Q: The target is a RusA-like resolvase from Actinoplanes, possibly a single domain of it: MTAATGTRTWVLRFPAPAEWLSANKRYKRRPDVAIRAWRQATALHARSAQLPRDLQQISVYATLHFTNDRRRDAHNYMAVVKCCVDGLVDYGLIPDDRREHLLWTAITEGDKVPAGPLKALGEIELRIVAEAS

The starting antibody Fv, with its heavy chain (HC) and light chain (LC) each numbered sequentially, is: VH: EVQLQQSGVELVRAGSSVKMSCKASGYTFTSYAMNWVKQRPGQGLEWIGYNRPGIDSITYNEKFKGKTTLTVDKSSNTAYMQLRSLTSEDSAVYFCARTLESSSLGLLLYWGQGTTLTVSS VL: DIQMTQIPSSLSASLGDRVSISCRASQDIGLLLNWYQQKPDGTIKLLIYFASQLVSGVPSRFSGSGSGTDYSLTISNLEQEDIATYFCQQLDSNPFTFGGGTKLEIK

Co-folded model of the target and the binder:
Amino acid sequence: MTAATGTRTWVLRFPAPAEWLSANKRYKRRPDVAIRAWRQATALHARSAQLPRDLQQISVYATLHFTNDRRRDAHNYMAVVKCCVDGLVDYGLIPDDRREHLLWTAITEGDKVPAGPLKALGEIELRIVAEAS
Amino acid sequence: EVQLQQSGVELVRAGSSVKMSCKASGYTFTSYAMNWVKQRPGQGLEWIGYNRPGIDSITYNEKFKGKTTLTVDKSSNTAYMQLRSLTSEDSAVYFCARTLESSSLGLLLYWGQGTTLTVSS
Amino acid sequence: DIQMTQIPSSLSASLGDRVSISCRASQDIGLLLNWYQQKPDGTIKLLIYFASQLVSGVPSRFSGSGSGTDYSLTISNLEQEDIATYFCQQLDSNPFTFGGGTKLEIK
């Protein structure tokens, strides 16, 4: 197989399915429920969007869209990105999240989104990039 | 607040065409798919198709390809559905519906009030 | 096309009852199933997406479950406002087919 000559990109954007997971927050109840919710939502959105399967190398760039202007360090929310990557693995996008398959993850804060009729906690955007080998 | 305002009741003759509208407000029109759904009296819901205005892309249920034409006017945030060669089988309520998110093409969160079409012989 | 079979087609129950509506797909749809409520005035709203995810603002007496080909919507502690027709819909493949609907009445 000749190496791919270009970069392929997919985007998933969906409402936060549970509370945001932050390194600075003390969780009062079942953080494992929120972890599972983020993981499952990502897998289902990947399937609904018909993302490819069995890619060998990707990078994931997450953008967090909160509903308010509170000051935040986006790096404190890497647990969310971890849950989403686990969901992509569950879907079968890549075999696992080891270094040979997941080259880079990054997280940024995007524009505020209004609290919607779902009374949403905000939205996440995952930009998934397949690297040329 | 997201709102989808559909055009009013249509009474038309068999063999003619009709074009109904769905005016969207309260969100970025080009960021979400607009779907159309048919409901005949005493029957369930049938998915017709969607238009993705942000990439000028249209997808149809094959059953409705040839019967329907889905268009949008991005300057007025309005989606349109035209039905041609009308028969009594086309008498129904037609809904427009916006998706939950940009990647959820048939997951219908916001619904218009419906347009009732009656086709007379 | 994926056929969606919804049972029962109509249902009569008392206030406070617990009822379940079944939706079966002709093939595995991987949890890509929604539930909609259509009120008697014709208005439609999304209750549940991806089999079990409750839309914000929908009362918690609504719940969804299932996997593979078999799914259900459960309404606990029925209230008068729950009089409606309920539809399932699969999102796994075009066309995004709906079930035939279940008309719920309070006796």
């Amino acid at each position: 197989m000749t190496a791919a000559t270009g970069t392929r990109t997919w985007v998933l954007r969906f409402p936060a399915p549970a509370e945001w997971l932050s390194a600075n927050k003390r969780y009062k109840r079942r953080p494992d429920v929120a972890i599972r919710a983020w993981r499952q939502a990502t897998a289902l959105h990947a399937r609904s969007a018909q993302l490819p399967r069995d890619l060998q190398q990707i990078s994931v760039y997450a953008t967090l869209h909160f509903t308010n202007d509170r000051r935040r360090d986006a790096h404190n929310y890497m647990a969310v990105v971890k849950c989403c990557v686990d969901g992509l693995v569950d879907y079968g996008l890549i075999p696992d999240d080891r270094r040979e398959h997941l080259l880079w993850t990054a997280i940024t804060e995007g524009d505020k989104v209004p609290a919607g009729p779902l009374k949403a906690l905000g939205e996440i955007e995952l930009r998934i990039v397949a690297e040329a080998s | 607040e997201v709102q989808l305002q559909q055009s009013g009741v249509e009474l038309v003759r068999a063999g003619s065409s009709v074009k109904m509208s769905c005016k969207a407000s309260g969100y970025t029109f080009t960021s979400y798919a607009m779907n159309w759904v048919k409901q005949r009296p005493g029957q369930g819901l049938e998915w017709i198709g969607y238009n993705r205005p942000g990439i000028d892309s249209i997808t149809y249920n094959e059953k409705f390809k040839g019967k329907t034409t889905l268009t949008v006017d991005k300057s007025s945030n309005t989606a349109y559905m035209q039905l041609r060669s009308l028969t009594s089988e086309d008498s129904a309520v037609y809904f427009c519906a916006r998706t939950l998110e940009s990647s959820s093409l048939g997951l219908l969160l916001y619904w218009g009030q419906g347009t009732t079409l009656t086709v007379s012989s | 096309d994926i056929q969606m079979t919804q049972i029962p087609s109509s249902l009569s129950a008392s206030l406070g009852d617990r009822v379940s509506i079944s939706c079966r797909a002709s093939q595995d749809i991987g949890l890509l199933l929604n539930w909609y409520q259509q009120k008697p005035d014709g208005t439609i709203k999304l209750l549940i997406y991806f089999a079990s995810q409750l839309v914000s603002g929908v009362p918690s007496r609504f719940s969804g479950s299932g996997s593979g080909t078999d799914y259900s919507l459960t309404i606990s502690n029925l209230e008068q406002e729950d009089i409606a027709t309920y539809f399932c819909q699969q999102l796994d493949s075009n066309p995004f087919t709906f079930g035939g609907g279940t008309k719920l009445e309070i006796k």

All structures and outcomes here are computed, and none comes from an experiment.

What does HC S103V + LC L32Y + LC F50I do?

A: It is predicted to bind far worse. In the starting design, HC S103 in CDR-H3 lies against target L12. LC L32 in CDR-L1 and LC F50 in CDR-L2 share a target helix, the leucine covering L44, R47 and S48 and the phenylalanine L44, H45 and S48. The variant has no reliable placement, so its new contacts are unknown. A bulky tyrosine or the loss of the flat phenyl ring might spoil the fit, but no single mutation can be blamed. The starting design remains the template.

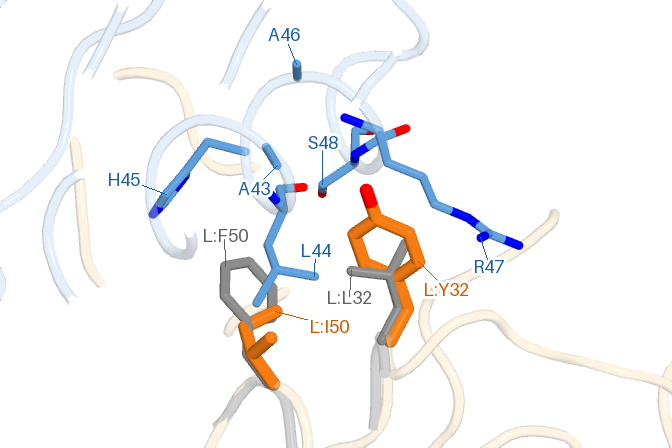
LC L32Y + LC F50I laid onto the template's pose near target L44, H45, R47 and S48, with old side chains in gray, new ones in orange and target residues in blue. In every panel, a dashed line is a polar contact in that particular model; the discussion ignores those that don't recur across predictions.

Q: What happens with LC L32I?

A: The mutation is predicted to be tolerated, with no real gain. Isoleucine meets target L44, R47 and S48 just as leucine does. The two have the same size and nonpolar character, and the site seems indifferent to where the side chain branches. The template keeps its leucine.

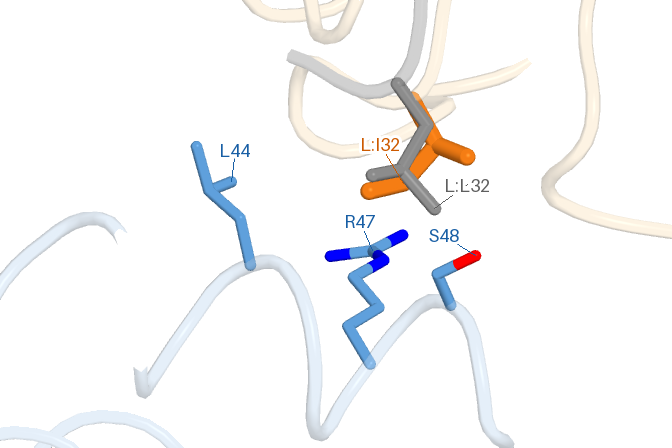
LC L32I beside target L44, R47 and S48.

Q: And HC Y32W?

A: Predicted binding stays about the same. This CDR-H1 position makes no lasting contact with the target as either tyrosine or tryptophan, so the larger ring apparently finds nothing to hold. It is not carried forward.

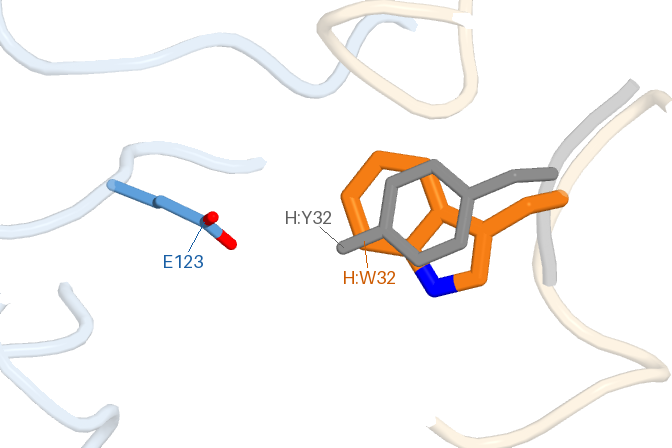
HC Y32W, shown with target E123.

Q: The next step is HC E101D + LC D28P + LC F50V. How does it fare?

A: It is predicted to be severely damaging. In the template, HC E101 grazes target R13 and P15, LC D28 grazes target R47, and LC F50 rests on the helix. The variant cannot be placed with any certainty. It shortens one acidic side chain, trades another for a backbone-constraining proline and shrinks the phenylalanine. Both large losses so far involve LC F50, which makes that position a suspect, though neither isolates it. The set is dropped.

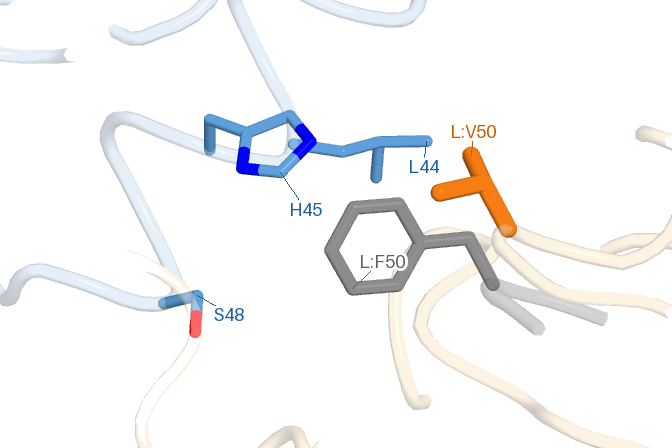
LC F50V near target L44, H45 and S48.

Q: What about LC D92A?

A: This variant is predicted to bind much worse. LC D92 in CDR-L3 forms a salt bridge with target R47. Alanine has neither charge nor hydrogen-bonding side-chain atoms, and with it the model finds no dependable binding arrangement. That suggests the charge pair helps anchor the antibody on the helix. The aspartate stays.

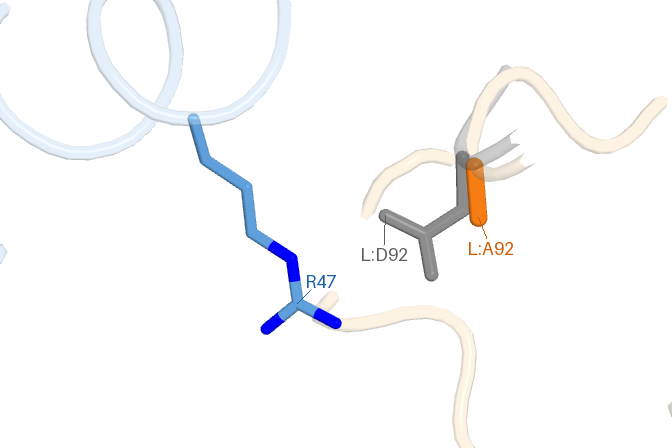
LC D92A laid onto the template's pose beside target R47.

Q: How does LC L31R do?

A: It is predicted to be tolerated, leaving binding roughly level. The leucine in CDR-L1 sits against target L44, whereas arginine only brushes target Q40 and L44. Loosening this nonpolar contact costs little, so the position is probably peripheral, with room for a charged tip to reach water. The template is unchanged.

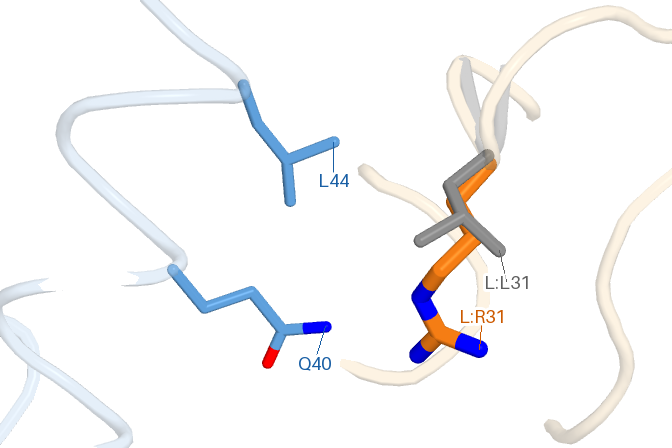
LC L31R near target Q40 and L44.

Q: What is the effect of LC F50E?

A: A large loss of binding is predicted. The phenyl ring that covers target L44, H45 and S48 gives way to a carboxylate, and no trustworthy pose remains. This time the position is tested alone. Isoleucine and valine here also appear only in variants that fare badly, so the simplest inference is that the patch favors a broad aromatic face, though only glutamate is shown to do harm by itself. Phenylalanine is retained.

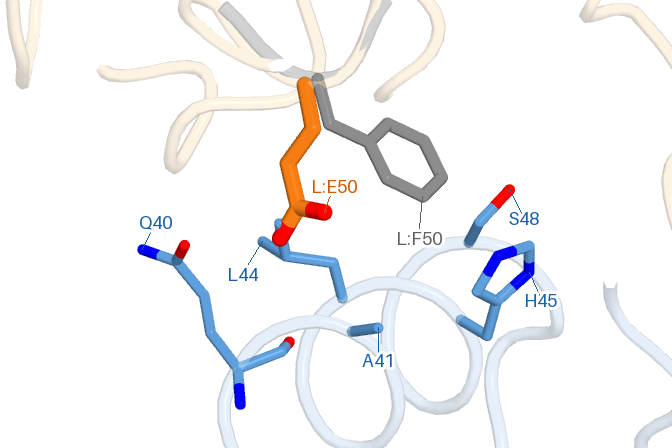
LC F50E laid onto the template's pose near target L44, H45 and S48.

Q: And HC S102T + HC S104R + LC S56K?

A: Together they are predicted to be highly damaging. In CDR-H3 of the template, HC S102 lightly meets target R13, and HC S104 skims target H45 and S48. LC S56 in CDR-L2 hydrogen-bonds to the backbone of target L118. The variant's placement is too uncertain to give new contacts. Long, positive side chains may crowd spaces that suit serine, and lysine may forfeit the hydrogen bond, but these effects cannot be separated. None of the mutations is kept.

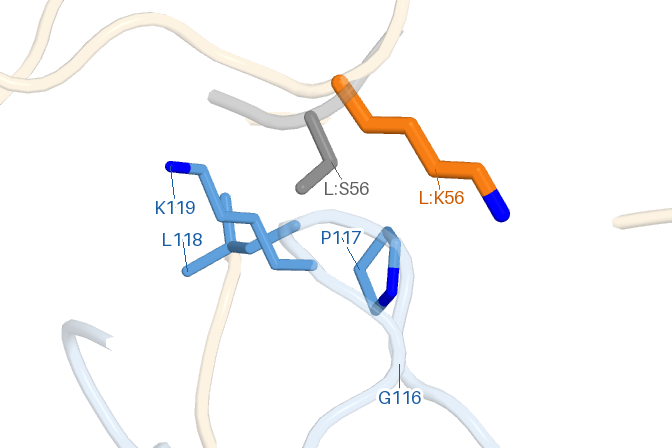
LC S56K beside the target loop containing P117, L118 and K119.

Q: What does LC G30Q bring?

A: The prediction is essentially neutral. Glycine at this CDR-L1 position hardly reaches target L44 and R47, while glutamine lies along R47 and hydrogen-bonds to it. The added contact brings no benefit, perhaps because an exposed hydrogen bond merely replaces one with water. Glycine stays in the template.

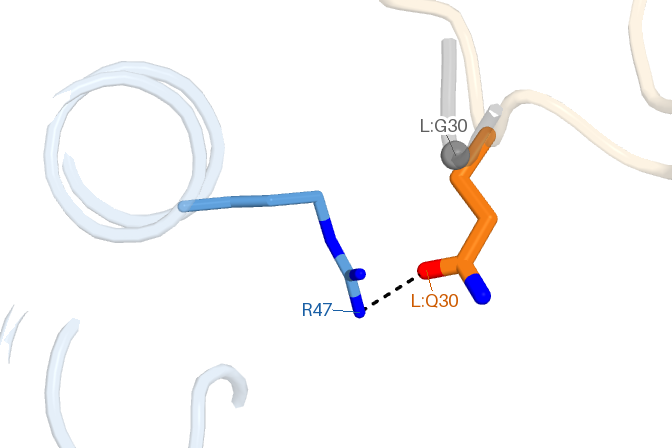
LC G30Q next to target R47.

Q: How does HC S102R + HC L109F + LC L32I turn out?

A: It is predicted to bind far better, and it becomes the template. Where serine only grazes target R13, HC R102 lies against it. This puts like charges close together, although arginines can stack through their flat guanidinium groups. Also in CDR-H3, the leucine at HC 109 contacts target L118, while the new phenylalanine meets P117, and aromatic rings often pair well with proline. LC I32 keeps the leucine's contacts with target L44, R47 and S48.

Elsewhere, framework residue LC Y49 now rests on target L118, and LC D92 gains a backbone hydrogen bond with target Q50. Since LC L32I is neutral alone, the gain probably involves the HC mutations, but this step cannot divide the credit.

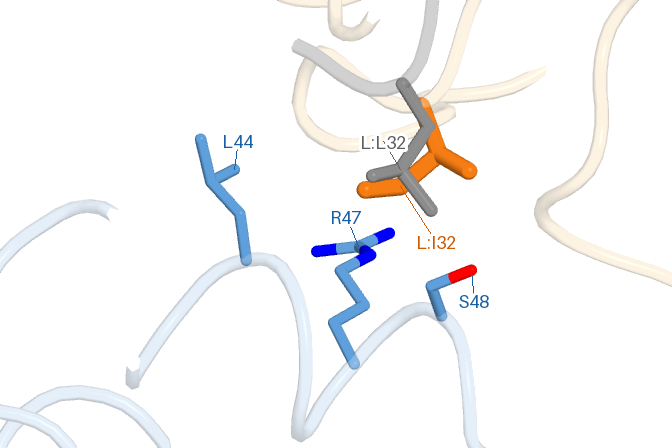
LC L32I with target L44, R47 and S48.

Q: What does LC D92N do to this template?

A: It is predicted to be very damaging. The aspartate provides the salt bridge to target R47 and the backbone hydrogen bond with target Q50, and with asparagine the complex has no convincing pose. Asparagine keeps nearly the same shape and can still hydrogen-bond, but it is neutral. Taken with the alanine result, this points to the negative charge as what matters, so LC D92 remains.

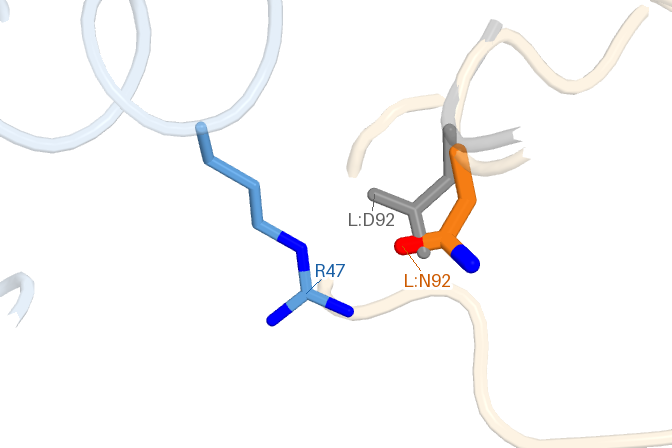
LC D92N laid onto the template's pose beside target R47.

Q: What comes of HC L100T + HC F109Y + LC I29N?

A: The combination is predicted to bind far worse, and it is set aside. The mutated positions keep their partners: threonine still meets target L118, tyrosine still meets target P117, and asparagine grazes target R47 as isoleucine does.

The surroundings shift, however. HC E101 loses contact with target H45, and LC I32 with target S48. LC S56 moves from target L118 to P117, forming a hydrogen bond between backbones, while LC V55 picks up L118. All the mutations add polarity, which might unsettle the antibody's loops, but the contacts do not clearly explain so large a loss.

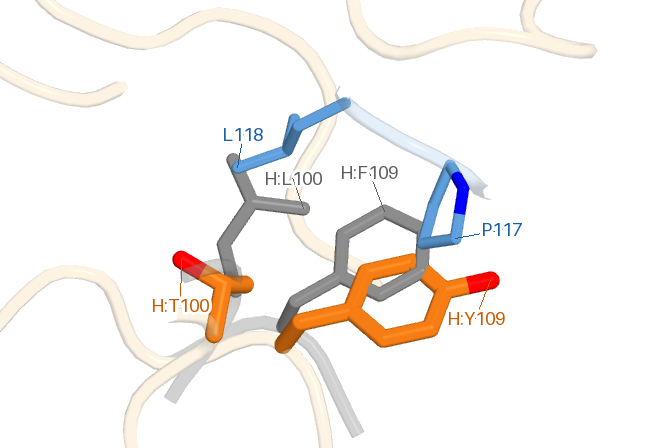
HC L100T + HC F109Y near target P117 and L118.

Q: And HC R102Y?

A: Here the design is predicted to bind worse. Arginine lies against target R13, whereas tyrosine makes no consistent target contact. Target L118 also exchanges LC Y49 for HC F109 as a partner. Removing the like-charge pairing does not help, which suggests that the long, flexible arginine gains more from contact than it loses to repulsion. HC R102 is kept.

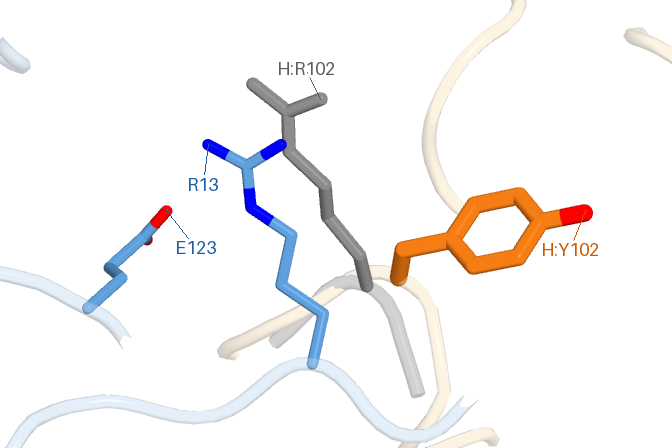
HC R102Y, shown with target R13 and E123.

Q: What happens with LC L91F?

A: The mutation is predicted to be advantageous and joins the template. Leucine at this CDR-L3 position has no stable contact with the target, but phenylalanine reaches target S48, while LC F50 gives up its own contact with that residue. The larger ring probably fills space beside the small serine on the helix.

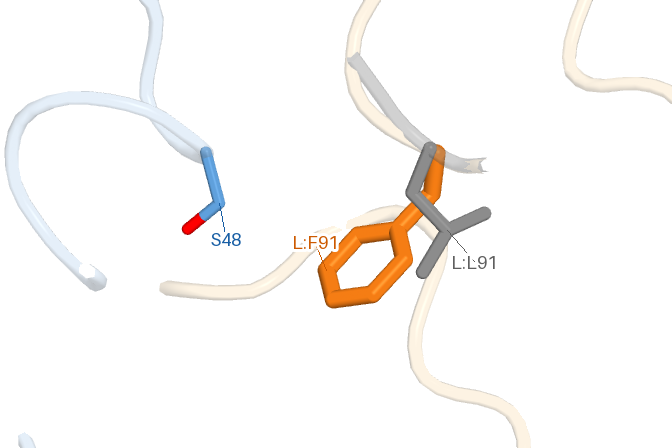
LC L91F beside target S48.

Q: How does HC L100S fare?

A: It is predicted to be tolerated, with binding about unchanged. Leucine in CDR-H3 presses against target L118, which serine scarcely reaches, and HC E101 loses its contact with target H45. Neither contact appears essential. This also hints that HC L100T is not the main cause of the earlier loss, although the residue and template differ. The leucine stays.

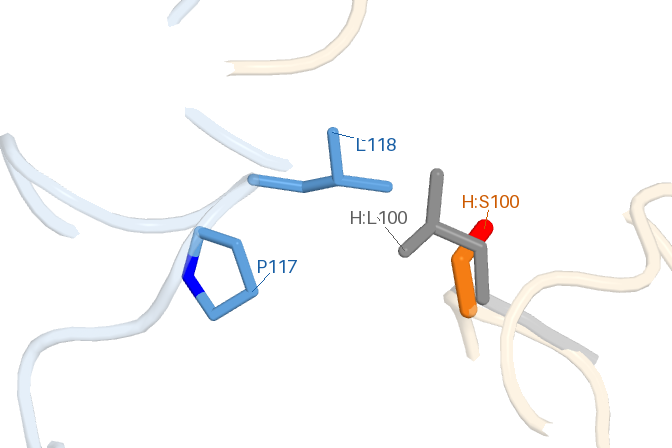
HC L100S near target P117 and L118.

Q: What about HC I55Q?

A: It is predicted to bind better, and it is carried forward. Neither isoleucine nor glutamine at this CDR-H2 position makes a sustained contact with the target, so the contacts do not explain the gain. An indirect effect on the antibody's loops is possible, but that is conjecture.

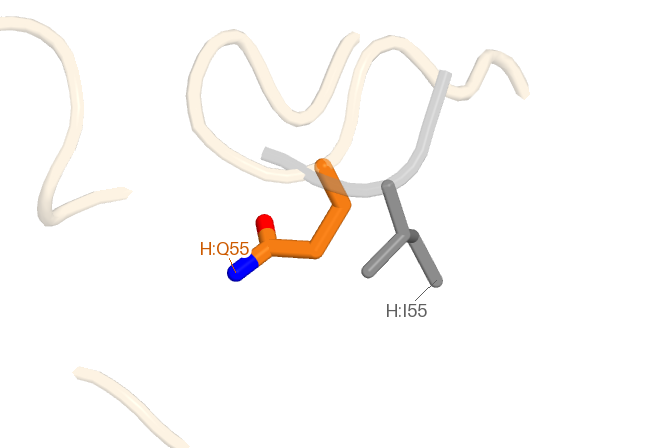
HC I55Q, with no target residue close enough to be drawn.

Q: Which design is best overall?

A: The one carrying HC I55Q + HC S102R + HC L109F + LC L32I + LC L91F. It is predicted to bind far better than the starting design, with a confidently modelled interface.

Its sequence is: VH: EVQLQQSGVELVRAGSSVKMSCKASGYTFTSYAMNWVKQRPGQGLEWIGYNRPGQDSITYNEKFKGKTTLTVDKSSNTAYMQLRSLTSEDSAVYFCARTLERSSLGLLFYWGQGTTLTVSS VL: DIQMTQIPSSLSASLGDRVSISCRASQDIGLILNWYQQKPDGTIKLLIYFASQLVSGVPSRFSGSGSGTDYSLTISNLEQEDIATYFCQQFDSNPFTFGGGTKLEIK

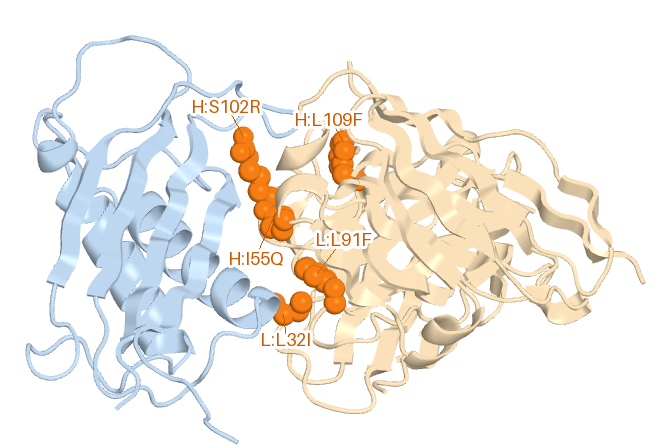
The whole final complex, with the target in pale blue, the binder in pale orange and the side chains that differ from the start as orange spheres.

Q: What does this target want from a binder?

A: The predictions favor a firm LC hold on the target helix bearing L44, H45, R47 and S48. The clearest needs are a negative charge at LC 92, facing target R47, and the phenylalanine at LC 50, which in the final design covers target L44, H45 and S48. Leucine or isoleucine suits LC 32, and phenylalanine is preferred to leucine at LC 91, beside target S48.

Along the target strand, arginine at HC 102 is favored over tyrosine against R13, despite the like charges. In the final model, HC S103 hydrogen-bonds to the backbone of target R13, and HC E101 hydrogen-bonds to target H45. The target loop at P117 and L118 is met by HC F109, HC L100, LC Y49 and LC S56, with HC 100 also accepting serine. Glutamine is favored at HC 55 for reasons the contacts leave open, while HC 32, LC 30 and LC 31 accept the mutations tried without benefit.

The predictions argue against neutralizing LC D92, even with asparagine, and against putting an acid at LC 50. More tentatively, since the evidence comes from combined mutations, they disfavor aliphatic replacements for LC F50 and long positive side chains at HC 104 and LC 56.